# Tuning a minibinder against serine/arginine repetitive matrix protein 1

A methionine on a target helix, flexible and oily, sits at the heart of this binding site, with an arginine next door and loops nearby. The target is serine/arginine repetitive matrix protein 1, and the binder is a 63-residue miniprotein that meets it through its first helix. All structures and binding outcomes here are computed, not measured.

Target sequence, possibly a single domain: METAERFRAAVEKRDLAALEDLFAEDIRLYSPVKFTPFEGRRMVMGLFGVLLRTFEDLRYVGYFEGAAETSSDGQEAPSAILPFRAVVNGRQIHGIDLLQFDGAGRVKEFTVMVRPQSAVQALGQAVLDGLVADGLVPGPGTAPA

Starting binder: SDEDTDFRFQMMLVYAKDALRDAEVAAETGGGEARRNARRRKRALERVERDYEAFLRRWRRRQ

A model of the two together, with the target as the first chain:
Amino acid sequence: METAERFRAAVEKRDLAALEDLFAEDIRLYSPVKFTPFEGRRMVMGLFGVLLRTFEDLRYVGYFEGAAETSSDGQEAPSAILPFRAVVNGRQIHGIDLLQFDGAGRVKEFTVMVRPQSAVQALGQAVLDGLVADGLVPGPGTAPA
Amino acid sequence: SDEDTDFRFQMMLVYAKDALRDAEVAAETGGGEARRNARRRKRALERVERDYEAFLRRWRRRQ
Repeated sequence: METAERFRAAVEKRDLAALEDLFAEDIRLYSPVKFTPFEGRRMVMGLFGVLLRTFEDLRYVGYFEGAAETSSDGQEAPSAILPFRAVVNGRQIHGIDLLQFDGAGRVKEFTVMVRPQSAVQALGQAVLDGLVADGLVPGPGTAPA
Repeated sequence: SDEDTDFRFQMMLVYAKDALRDAEVAAETGGGEARRNARRRKRALERVERDYEAFLRRWRRRQ
């Protein structure tokens, strides 16, 4: 799928503008650490800003395509799976990215699965720390005005 | 900016909703402490929701 190839290229170049062009306005991201999705292109782009600087040696090692039901409404959608390898805080990560596309070919759902358990925990903490550092989430003990 | 504050509320809701979900699951098979924690998480989410609604009313008035 063309969008999956563009996504891979944009991630490898750390090209946030190119990624934003590929995402549906109402994209949902299902992280490996939280059941509640991150919703909306602004929120998902904030996550990618953190993710791309958090993952070291990020590389995609495979490609699968097909169709699967989306998590939001169960509708079948064209889908791609991109297995990847990376390092977070010295911990090796094995992961897969599941991309699901809307009728315009944009990514409407993005689901990440990661192993092992210690890597999932490290990734979750690094992402939260990065969002706090970027001012996208209030720090400990701070509430929005 | 109001857009930045709105965004931060949306992020707080993701984290609060997820924490409540985990606490409710734990409370299904846990003891009294697990049930008390679920109630705390519910109150925390409700506070974020009330604060967000108040913010949205102020923002609309400025529009």

Each step mutates the incumbent, the best binder so far. Mutations carry forward only when the variant beats it.

Step 1. Is this binder improved by D18Q? Result: it appears not; predicted binding worsens. Binder D18 forms a salt bridge with target K34 and hydrogen bonds to the backbone of F35 and T36. Glutamine is longer and neutral, and it cannot be placed reliably, which suggests a poor fit to this loop.

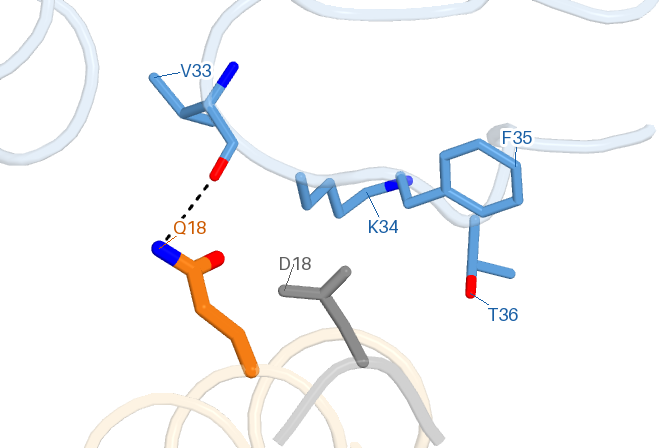
D18Q, with the old side chain in gray, the new one in orange, and target V33, K34, F35 and T36 in blue. Only one of the repeated predictions is pictured each time, with dashes for its possible hydrogen bonds; the text counts only contacts that most of the models share.

Step 2. Is D4N+F7Y an upgrade? Result: no, more of a predicted sidegrade. N4 gives up the salt bridge to target R42. Y7 keeps the packing against target R42, M43 and L136 and adds a hydrogen bond to the M43 backbone. Loss and gain may cancel, or neither may matter much.

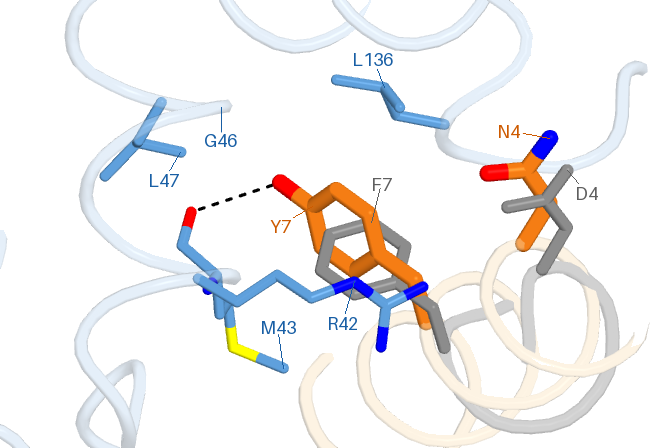
D4N+F7Y beside target R42, M43 and L136.

Step 3. How does R21H fare against the incumbent? Result: it is predicted to fare better, and is kept. Both side chains rest on target F35, while binder D18 gains a backbone hydrogen bond to target T36. The compact histidine ring may let the helix settle more neatly against the loop.

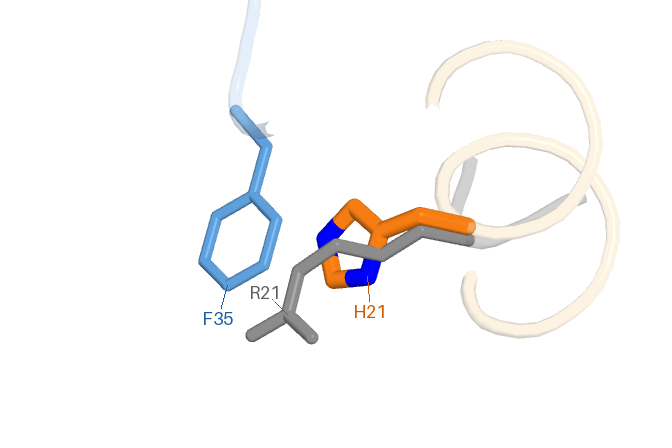
R21H next to target F35.

Step 4. True or false: F9L+Y15R would favor binding. Result: false; it is expected to disfavor binding. Binder Y15 lies against target K34, F38, L128 and L131, whereas R15 only grazes K34 and V137. Binder positions 9 and 12 also lose their hold on target prolines, and V14 leaves target M43, though Q10 and K17 gain contacts. Trading a ring for a charge on a largely hydrophobic patch is a plausible cause, but neither mutation is tested alone.

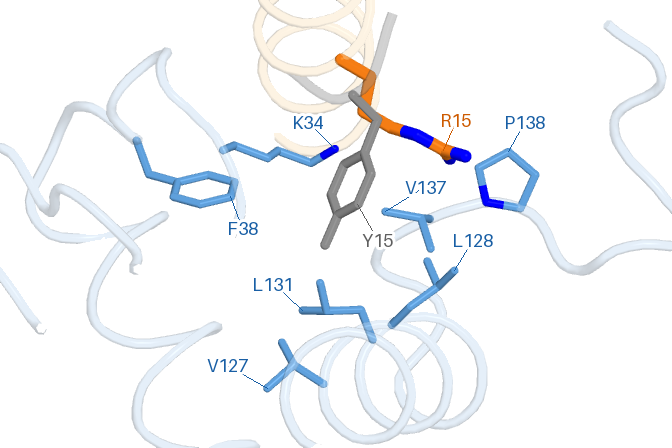
Y15R among target K34, F38, L128, L131 and V137.

Step 5. Is the binder improved by F7W? Result: apparently not; modelled binding weakens. Tryptophan still touches target R42 and M43 but loses L136, and binder F9 parts from target P144. The double ring may be too bulky to sit as phenylalanine does.

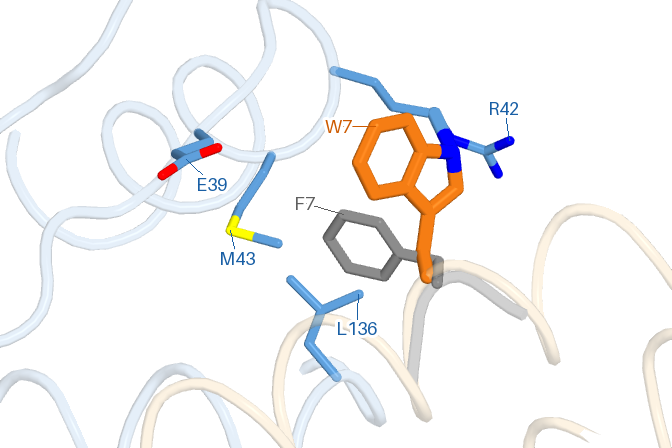
F7W with target E39, R42, M43 and L136.

Step 6. Is F7L an upgrade? Result: yes, a predicted upgrade, and it joins R21H in the incumbent. Leucine keeps the contacts with target R42, M43 and L136. Around it, binder R8 now reaches target G135, Q10 reaches M43, and M11 reaches L136. A smaller hydrophobic side chain seems to let its neighbors move closer.

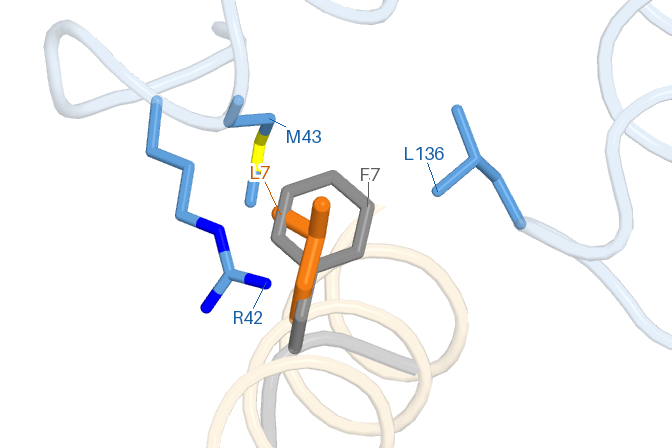
F7L against target R42, M43 and L136.

Step 7. How does D4T+M12F compare with the incumbent? Result: it fares worse in the prediction. T4 loses the salt bridge to target R42, and binder R8 slips off target G135. F12 meets the same target prolines as methionine, P138 and P144, so its ring brings no new partner. Either mutation could be responsible.

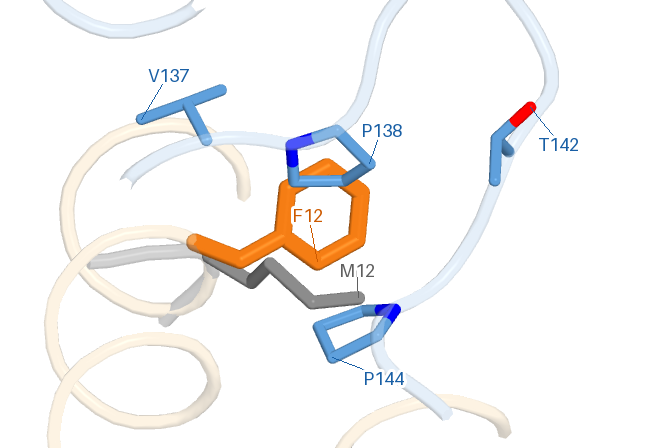
M12F near target V137, P138, T142 and P144.

Step 8. True or false: M11R would favor binding. Result: false; predicted binding is far worse. Binder M11 nestles among target F38, M43, L131, L136 and V137. Arginine loses F38 and L131, and binder E3, L7 and V14 shed contacts too. The likely problem is the cost of burying a charge in a hydrophobic pocket.

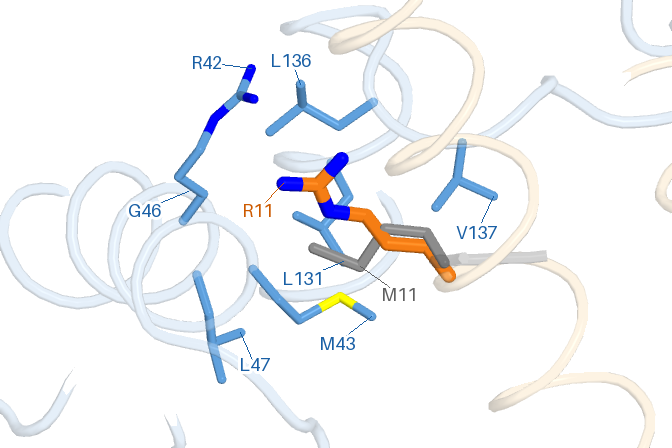
M11R surrounded by target M43, L131, L136 and V137.

Step 9. Is the binder improved by D4Y? Result: it appears not; predicted binding is about the same, so D4 stays. Tyrosine exchanges the salt bridge to target R42 for a hydrogen bond to the D134 backbone and contact with L136, while binder R8 loses target G135. That salt bridge looks replaceable.

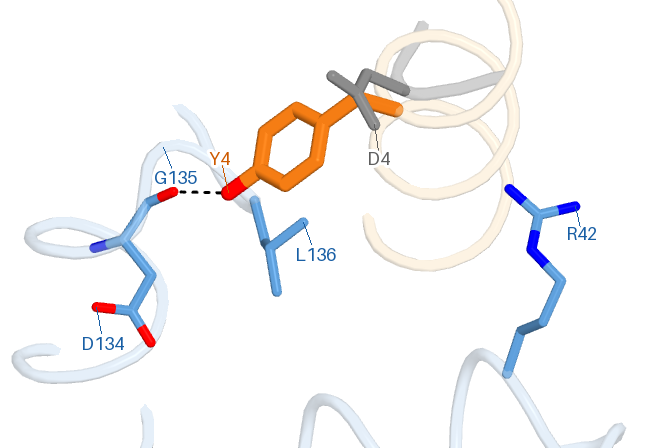
D4Y with target R42, D134, G135 and L136.

Step 10. Is D18E an upgrade? Result: no, a computed downgrade. Glutamate retains the hydrogen bonds to the target's F35 and T36 backbone and adds another to T36, but the salt bridge with K34 disappears. The charge is unchanged, so the extra length probably puts it in a less useful place.

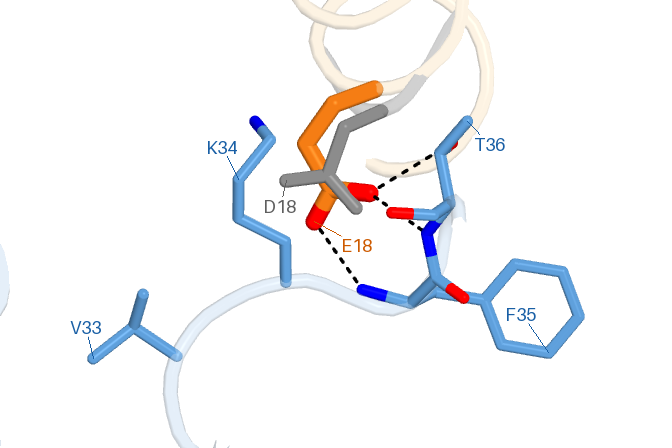
D18E alongside target K34, F35 and T36.

Step 11. How does the Q10V variant fare? Result: it is predicted to fare worse than the incumbent. Valine touches target M43 just as glutamine does, so the contacts do not explain the drop. One possibility is that valine, which branches close to the backbone, suits the helix less well.

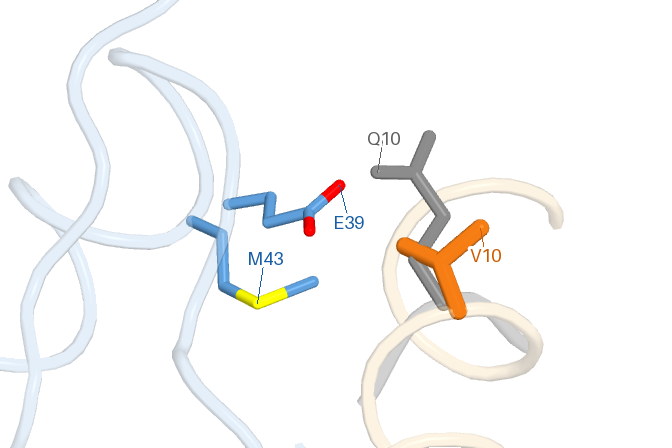
Q10V beside target E39 and M43.

Step 12. True or false: Q10I would favor binding. Result: false; it is modelled to disfavor binding. Contact with target M43 again survives. Isoleucine shares valine's branching and also lacks glutamine's polar tip, and either feature could account for both results.

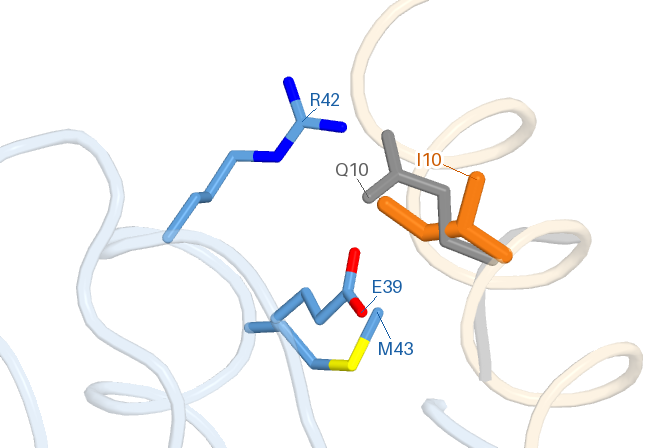
Q10I near target E39, R42 and M43.

Step 13. Is this binder improved by L7E? Result: it appears not; predicted binding worsens sharply. Glutamate gains a salt bridge with target R42, but both it and binder Q10 lose target M43. Hydrophobic cover for that methionine seems to be worth much more than the new charge pair.

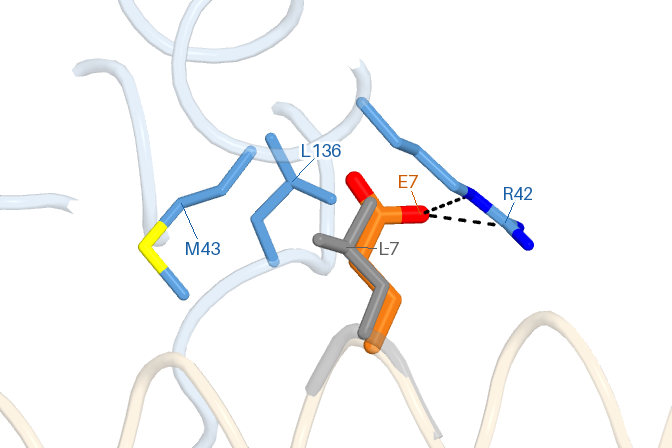
L7E with target R42, M43 and L136.

Step 14. Is D18H an upgrade? Result: no, a predicted downgrade. Histidine still leans on target K34, but the salt bridge and the hydrogen bonds to F35 and T36 are gone. As with glutamine and glutamate, a side chain larger than aspartate appears to fit this loop poorly.

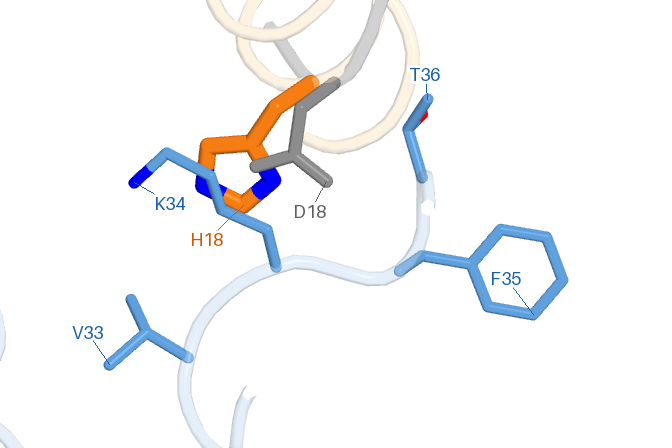
D18H next to target V33, K34, F35 and T36.

Step 15. How does M11F+D18S fare against the incumbent? Result: it is predicted to fare better, and both mutations carry forward. F11 contacts the same target residues as methionine, F38, M43, L131, L136 and V137, and its rigid ring may fill the pocket more fully. S18 lacks the salt bridge, yet still touches target K34 and keeps hydrogen bonds involving F35 and T36. Neither mutation is isolated, so serine could be helpful or simply a tolerable cost.

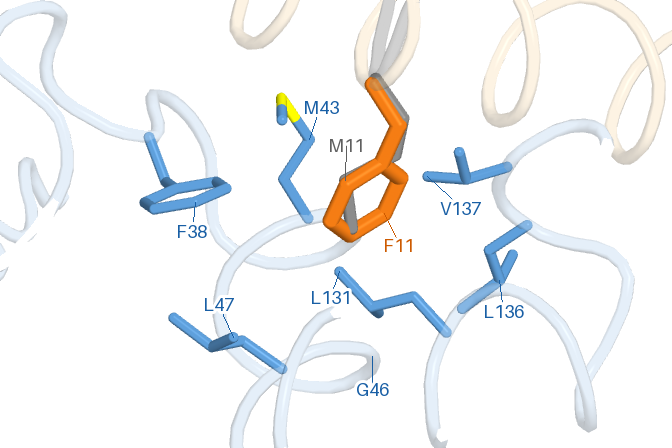
M11F among target F38, M43, L131, L136 and V137.

Step 16. True or false: relative to the incumbent, L7F would favor binding. Result: false; it is expected to disfavor binding strongly, so L7 stays. Both side chains contact target R42, M43 and L136, which leaves the drop unexplained. The direction agrees with step 6, and a ring here may now also crowd binder F11, one helical turn away.

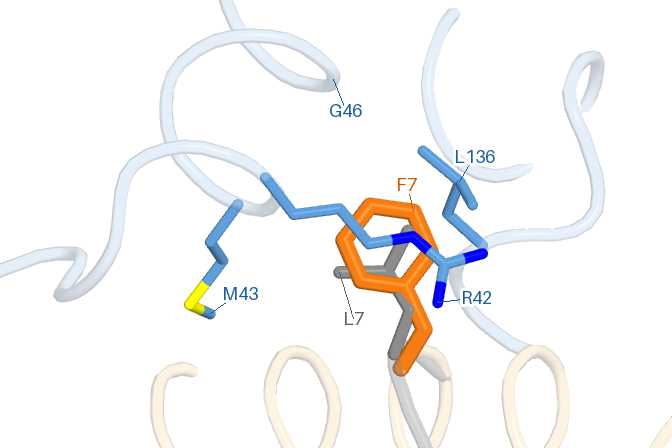
L7F beside target R42, M43, G46 and L136.

The best design overall carries F7L+M11F+D18S+R21H. It is predicted to bind far better than the start, and its interface is modelled with confidence.

Final binder: SDEDTDLRFQFMLVYAKSALHDAEVAAETGGGEARRNARRRKRALERVERDYEAFLRRWRRRQ

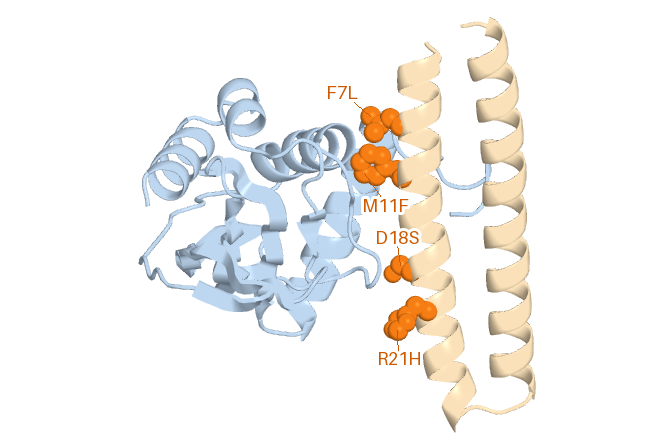
The final complex, with the target in pale blue, the binder in pale orange, and side chains that differ from the start as orange spheres.

What does this target want? The predictions favor a helix with a hydrophobic stripe at binder positions 7, 11, 14 and 15. Leucine is the best residue tried at 7, against target M43 and L136. A large nonpolar side chain suits 11, with phenylalanine in the best design, while binder V14 and Y15 extend the stripe across target F38.

Around that stripe, the predictions favor glutamine at binder position 10, a short hydrogen-bonding residue at 18 for the target's K34 to T36 loop, and histidine at 21 against target F35. Position 4 is more negotiable. They argue against glutamate or aromatic rings at 7, arginine at 11 and possibly 15, valine or isoleucine at 10, and side chains larger than aspartate at 18.